# Tuning a minibinder against an ankyrin repeat protein

The surface this binder covers has two characters: a largely hydrophobic helix at the target's N-terminus and a neighboring patch rich in acidic side chains. The target is an ankyrin repeat domain-containing protein from Actinomycetes, and the binder is a 92-residue minibinder that meets it with two helices.

Target sequence: MLAGLLWQRLNAAMENTWTPAHQAVEDEDAETLAQLLARGVDPDEVCDNMTLLTHAIDMEGDGALQSGNPLTVRTAAVLLAFGADPKLPDPDGKTPMDLALDYGHDLAAKLLQGHISE

Starting binder: SEKVDKIIDRLIDGAKPTIKEINKIKIKSLRAIKNLKKANKSPKIQKALDDLEKAVLNAIKIAFFMLFLELLEKLEEDLEELEAEEAEEEGQ

In silico complex, binder last:
């Protein structure tokens, strides 16, 4: 009985369930992300201590470090087009620019700077 | 009881840093597999990477089960302490 309750509470606390928008960012699915944003999902939505924009940059930077794949900014660009705040820090205080610079994600840094300067 | 629920809530809250680290390992491992699948389109390599993904997910389940066993041991200890406290309050 109590072991089962503990297990149930632990499973609920295992929070690797992305919201649909955060899942679209993780999947690099810019089309699904755009559709969700068009339906009114907050472009600054927070899940797992990341905004959508910091998640997008984290996904791109981590992927490039692991594999040497070309950097891409598709999901970040969609988020910015739908009004994501390029300066909004995540709950840990990391801004999108901070993450782009930490990863050496030069294309993301240029994209962000363009939206901050607009 | 409310006291038992409070003990469990405290145990879960204390485990949150560990849960976060396990989830971070899961996320980064799955991204690495996805990137390897992009880099090599051979059907045999794709199948091997699918099998590796399943193995990663199983290892994560095992890591969470091991955390559960640790928390269960702590729960048993906290329940014994609660029983002792309730016995003292009853004048024993």
């Amino acid at each position: 009985m109590l072991a089962g309750l503990l297990w149930q509470r632990l499973n609920a606390a295992m929070e690797n369930t992305w919201t649909p928008a955060h899942q679209a960012v993780e999947d690099e699915d810019a089309e699904t992300l755009a559709q969700l944003l068009a339906r009114g999902v907050d472009p600054d939505e927070v899940c797992d201590n990341m905004t959508l924009l910091t998640h997008a940059i984290d996904m791109e930077g981590d992927g490039a470090l692991q594999s040497g794949n070309p950097l891409t900014v598709r999901t970040a660009a969609v988020l910015l087009a739908f009004g994501a705040d390029p300066k909004l820090p995540d709950p840990d205080g990391k801004t999108p620019m901070d993450l782009a610079l930490d990863y050496g994600h030069d294309l993301a840094a240029k994209l962000l700077q363009g939206h901050i300067s607009e | 009881s409310e006291k038992v629920d409070k003990i469990i809530d405290r145990l879960i809250d204390g485990a949150k840093p560990t849960i976060k680290e396990i989830n971070k390992i899961k996320i980064k491992s799955l991204r690495a597999i996805k990137n390897l699948k992009k880099a090599n389109k051979s059907p045999k390599i794709q199948k091997a990477l699918d099998d590796l993904e399943k193995a990663v997910l199983n290892a994560i389940k095992i890591a969470f089960f091991m955390l559960f066993l640790e928390l269960l041991e702590k729960l048993e200890e906290d329940l014994e302490e609660l029983e002792a406290e309730e016995a003292e309050e009853e004048g024993q």

All structures and effects on binding here are computed predictions, not measurements. Each trial mutates the parent, meaning the best binder so far, so mutated positions always belong to the binder.

## Trial 1

In the first helix, K28 forms a salt bridge with target D62 and a backbone hydrogen bond to target Q66, while K34 bonds to the backbone of target E26. What follows from K28N and K34E?

Result: The pair is expected to reduce affinity sharply, and no reliable binding pose emerges. Removing two positive charges and adding a negative one probably suits this acidic patch poorly.

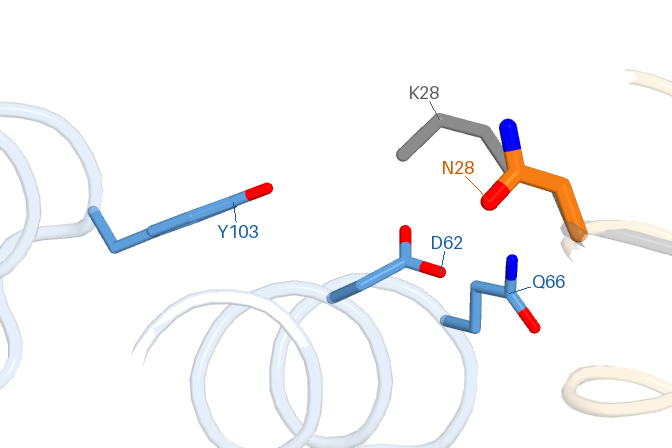
K28N on the parent's pose, with the old side chain gray, the new one orange, and target D62, Q66 and Y103 blue. These views use one predicted model apiece and draw its polar contacts as dashes; only those that persist from model to model count as bonds in the text.

## Trial 2

I8 rests against target L5, L6 and R9, A32 makes a backbone hydrogen bond to target Q66, and L72 meets target A3 and L6. How do I8V, A32H and L72V fare?

Result: Affinity is expected to stay about the same, so the parent remains. V8 keeps the same partners, H32 touches and hydrogen-bonds to target Q66, and V72 only grazes target L6. Small gains and losses may cancel.

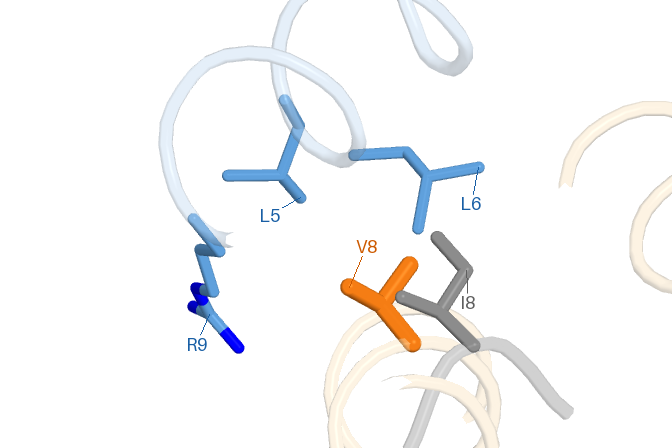
I8V beside target L5, L6 and R9.

## Trial 3

A32 reaches target Q66 through a backbone hydrogen bond. What does A32S do alone?

Result: No appreciable change in affinity is expected, and the mutation is set aside. Serine keeps that bond and adds another to target Q66, which may be worth little more than the bonds to water it replaces.

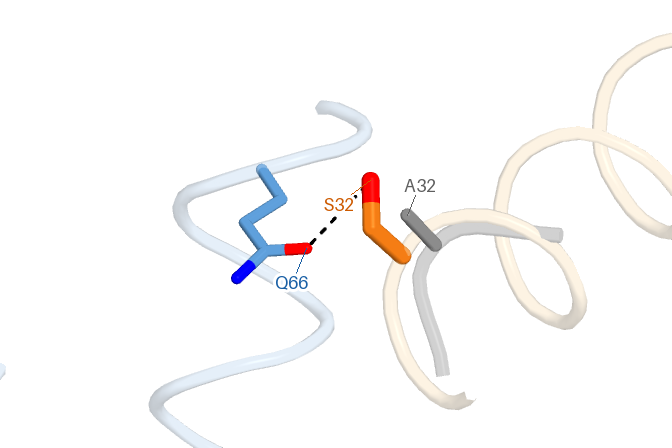
A32S beside target Q66.

## Trial 4

R31 forms salt bridges with target E26, D58 and D62 and lies against target M59. K38 pairs with target E28, and L67 brushes target L10. What comes of R31Q, K38E and L67V?

Result: Together they are expected to reduce affinity greatly. The binder cannot be placed with confidence, plausibly because neither glutamine nor glutamate can supply the original salt bridges.

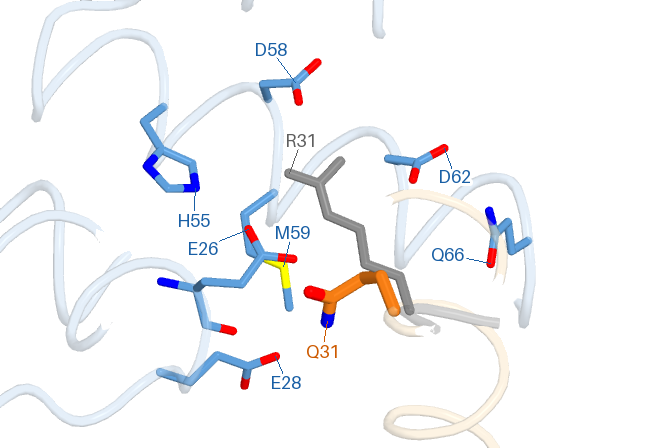
R31Q on the parent's pose, near target E26, D58, M59 and D62.

## Trial 5

N23 lightly touches target M14 and N16, K24 has no consistent partner, and N35 sits against target S67. What happens with N23K, K24R and N35I?

Result: This combination is expected to enhance affinity and becomes the parent. K23 hydrogen-bonds to the backbone of target A13 and E15, lies along target M14 and pairs with target D48. R24 forms a salt bridge with target D58 and a hydrogen bond with target Y103, while I35 covers target Q66 and S67. The added charge pairs probably help, though the three mutations are not separated here.

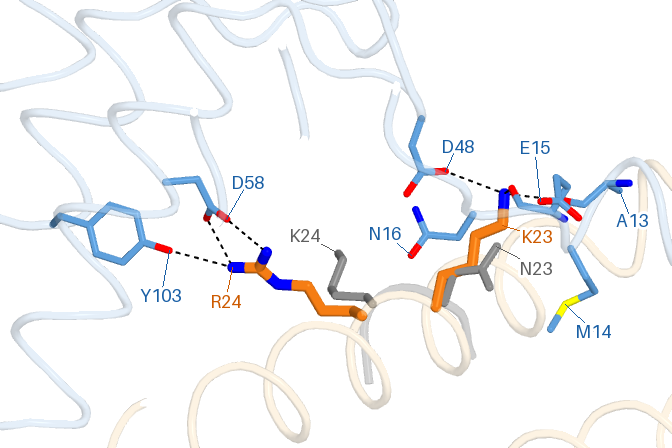
N23K and K24R among target A13, M14, E15, D48, D58 and Y103.

## Trial 6

R31 bridges target E26, D58 and D62, while L72 and L75 lie on the target's N-terminal helix around L6. What is the effect of R31L, L72V and L75I?

Result: The set is expected to reduce affinity severely and yields no dependable pose. L72V is tolerated in trial 2 and L75I is conservative, so suspicion falls on placing an uncharged leucine among the target's acids.

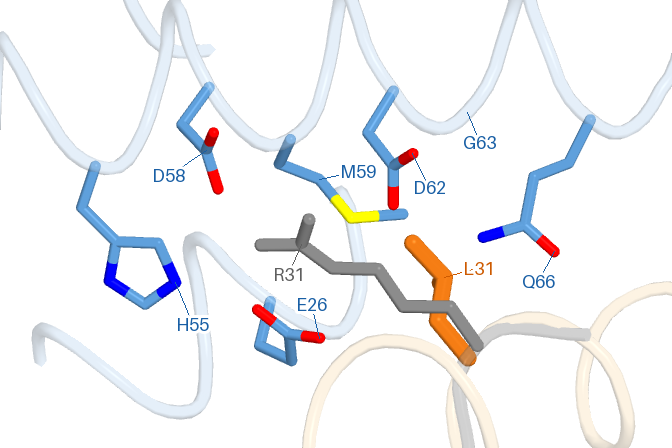
R31L on the parent's pose, facing target E26, D58, M59 and D62.

## Trial 7

I19 nestles against target L10, A13 and M14, and R24 engages target D58 and Y103. How does the binder respond to I19N and R24L?

Result: These mutations are expected to reduce affinity by a wide margin, leaving the pose uncertain. Either mismatch could be responsible: a polar amide at a hydrophobic contact, or a hydrocarbon in place of a salt bridge.

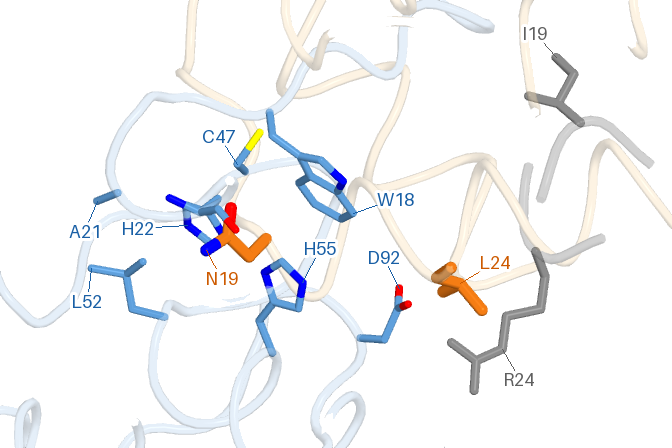
I19N and R24L on the parent's pose, with target W18, H22, H55 and D92.

## Trial 8

I27 contacts target N16 and W18, one helical turn from where R31 meets target E26, D58 and D62. Where do I27H and R31N lead?

Result: The variant is expected to reduce affinity markedly. H27 still touches target W18 and hydrogen-bonds to target D58, but N31 retains only target M59, and binder R24 loses both partners. Binder K28 picks those up, apparently without making good the damage to the charged network.

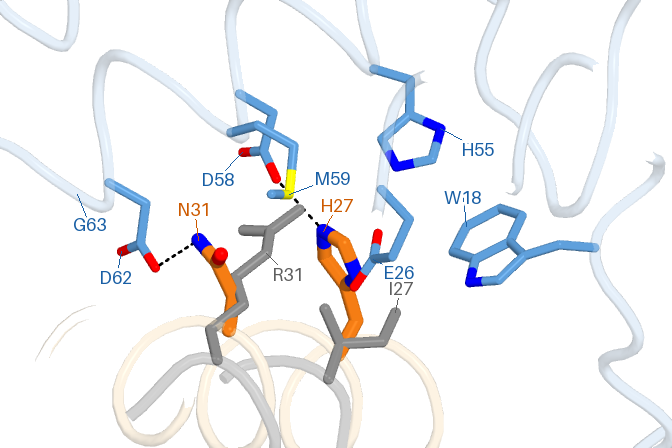
I27H and R31N near target W18, E26, D58, M59 and D62.

## Trial 9

V4 touches target L2, D5 forms a salt bridge with target R9, and F64 lies against target W7, L10, N11 and M14. What do V4I, D5Y and F64Y change?

Result: They are expected to leave affinity essentially unchanged and are not kept. I4 stays on target L2, Y5 moves to target L5, and Y64 keeps only target M14. Neither the D5 salt bridge nor the full set of F64 contacts appears essential.

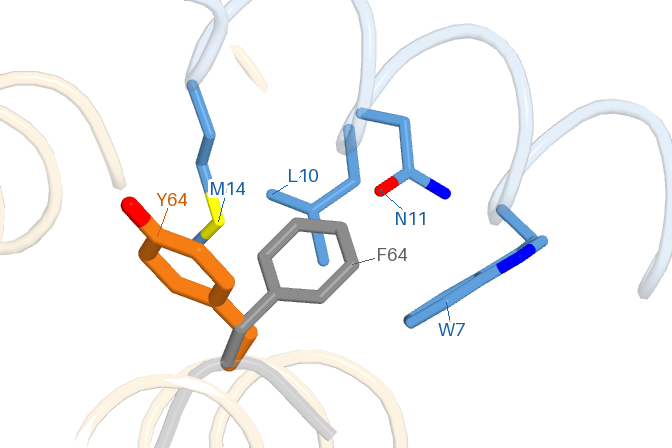
F64Y beside target W7, L10, N11 and M14.

## Trial 10

I19 contacts target L10, A13 and M14, K23 links target D48 with the target backbone at A13 and E15, and I35 covers target Q66 and S67. What about I19M, K23N and I35N?

Result: The trio is expected to reduce affinity substantially. M19 preserves the hydrophobic contacts, but both restored asparagines merely skim the target. That points to the two reversions as the likelier cause.

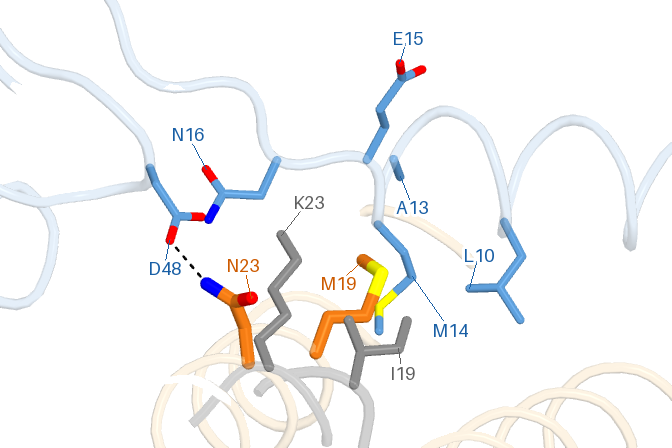
I19M and K23N with target L10, A13, M14, E15 and D48.

## Trial 11

I8 lies against target L5 and R9, I62 makes no lasting target contact, and F64 covers target W7, L10, N11 and M14. How do I8P, I62K and F64Q play out?

Result: They are expected to reduce affinity steeply, and no trustworthy pose is found. Proline may disrupt the binder's first helix, and the other two mutations remove hydrophobic bulk from the second. Their shares cannot be told apart.

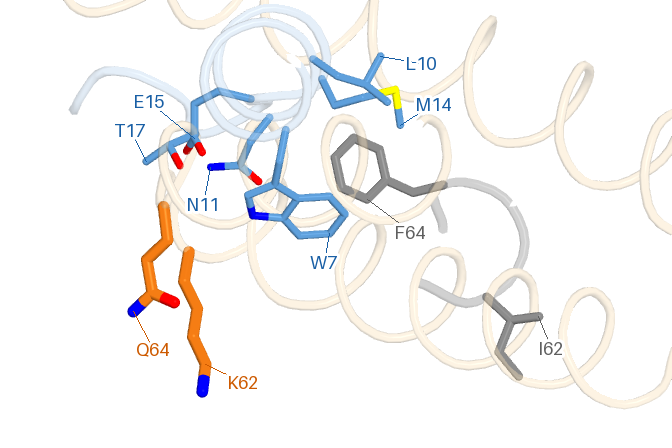
I62K and F64Q on the parent's pose, near target W7, L10, N11 and M14.

## Trial 12

K23 runs along target M14, pairs with target D48 and hydrogen-bonds to the backbone of target A13 and E15. What does K23F do by itself?

Result: This mutation is expected to reduce affinity. F23 only grazes target N16 and D48. A phenyl ring has neither charge nor hydrogen-bond donors, so the loss suggests that lysine's ammonium group matters here.

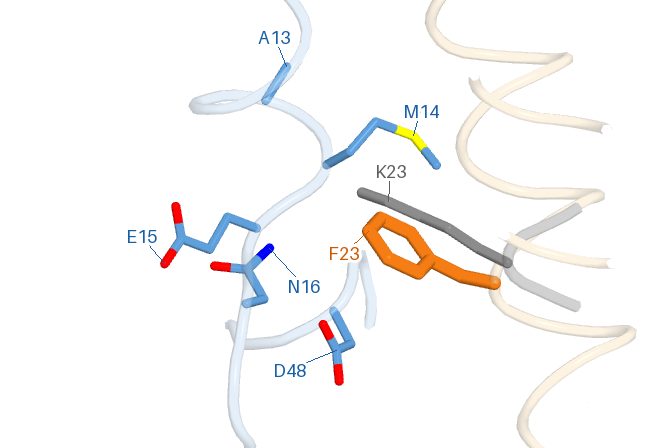
K23F beside target A13, M14, E15, N16 and D48.

## Trial 13

I8 touches target L5 and R9, I12 touches target R9 and L10, and R31 bridges target E26, D58 and D62. What follows from I8D, I12V and R31Q?

Result: The combination is expected to reduce affinity heavily, with no convincing placement of the binder. It probably weakens both regions at once, thinning the hydrophobic contacts and removing a charge from the acidic patch.

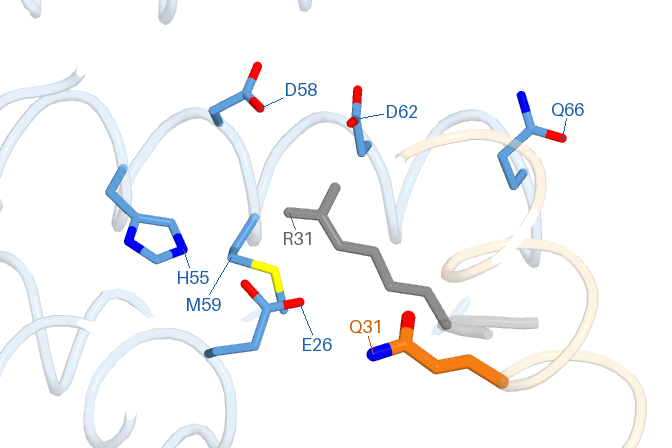
R31Q with target E26, D58, M59 and D62.

## Trial 14

R31 sits among target E26, D58, M59 and D62, and F64 among target W7, L10, N11 and M14. How does a binder with R31N and F64L compare?

Result: The pair is expected to reduce affinity strongly. L64 keeps the same partners, whereas N31 scarcely reaches target E26 and makes no salt bridges. Loss of the arginine is therefore the more likely explanation.

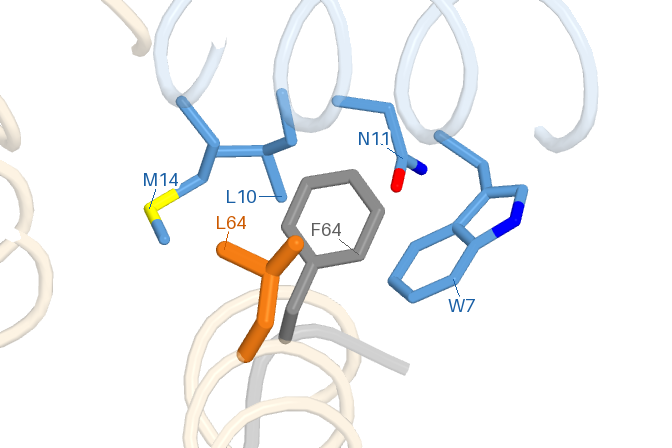
F64L against target W7, L10, N11 and M14.

## Trial 15

In the current parent, A32 only brushes target Q66, while F64 contacts target W7, L10, N11 and M14. What happens with A32G and F64R?

Result: The two are expected to enhance affinity, and both carry forward. G32 makes a backbone hydrogen bond to target Q66. R64 keeps the ring's partners and adds a hydrogen bond to target N11, although binder F68 and L71 lose touch with target L10. Arginine's hydrocarbon stem and polar tip may suit this mixed surface, but either mutation could supply the gain.

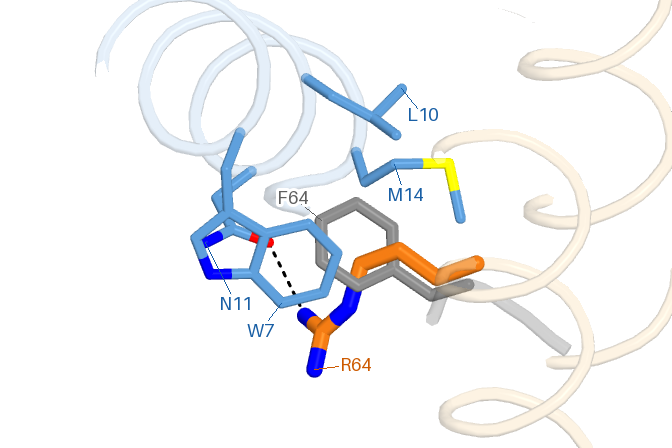
F64R against target W7, L10, N11 and M14.

## Trial 16

I27 rests on target N16 and W18. What does I27L, which only moves a side-chain branch, do?

Result: It is expected to enhance affinity and joins the parent. L27 keeps target W18 and loses target N16, so the contacts do not explain the gain. Leucine's greater preference for helices is one possibility.

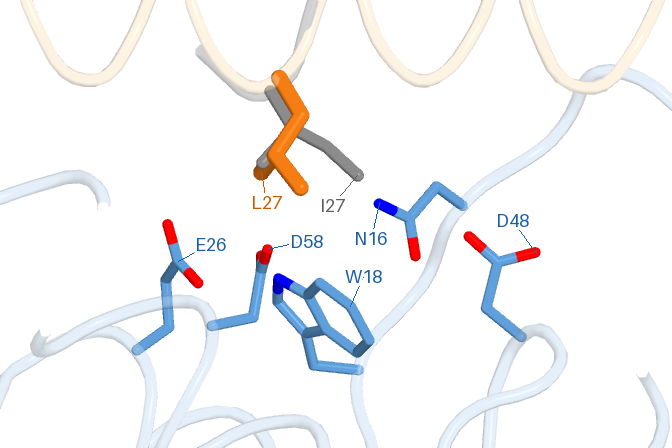
I27L near target N16, W18 and E26.

## Trial 17

K23 engages target A13, M14, E15 and D48, and L71 lies on target L6. What comes of K23R and L71E?

Result: These mutations are expected to reduce affinity greatly, so the parent stands. R23 shifts to target N49, M50 and D92, while E71 trades its hydrophobic contact for a salt bridge with target R9. The new pairings apparently fail to replace the old interactions.

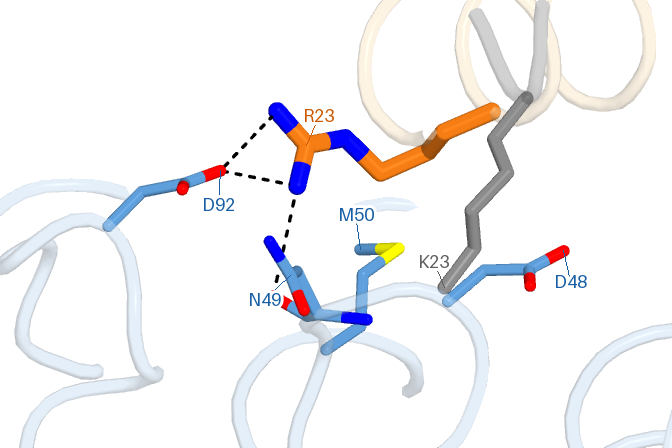
K23R with the parent laid onto the new pose, near target D48, N49, M50 and D92.

## What this target wants

The best design comes from trial 16. It carries N23K, K24R, I27L, A32G, N35I and F64R, which together are expected to enhance affinity greatly over the start, with a confidently predicted interface.

Final binder: SEKVDKIIDRLIDGAKPTIKEIKRIKLKSLRGIKILKKANKSPKIQKALDDLEKAVLNAIKIARFMLFLELLEKLEEDLEELEAEEAEEEGQ

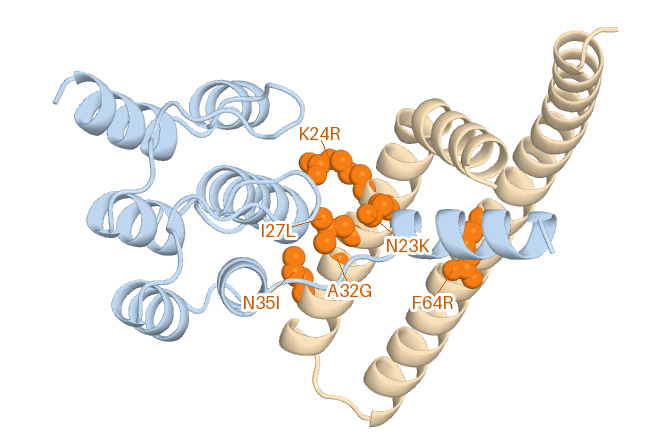
The final complex, with the target pale blue, the binder pale orange, and side chains that differ from the start as orange spheres.

The predictions favor positive side chains facing the acidic patch: binder K23 at target D48 and the nearby backbone, R24 at target D58 and Y103, and R31 among target E26, D58 and D62, flanked by binder K28 and K34. Of these, only K23 is tested alone, but every variant lacking R31 fares far worse.

Along the target's N-terminal helix, they favor hydrophobic side chains at binder positions 8, 12, 19, 68, 71 and 75. Leucine is preferred at binder position 27, against target W18. Binder R64, G32 and I35 are favored within the combinations that introduce them, while positions 4, 5 and 72 appear to tolerate some change.

The predictions argue against removing positive charge opposite the acids, putting polar or acidic residues at those hydrophobic positions, and introducing proline into the first helix. An added hydrogen bond or salt bridge does not by itself promise higher predicted affinity, so weigh each against the contacts it displaces.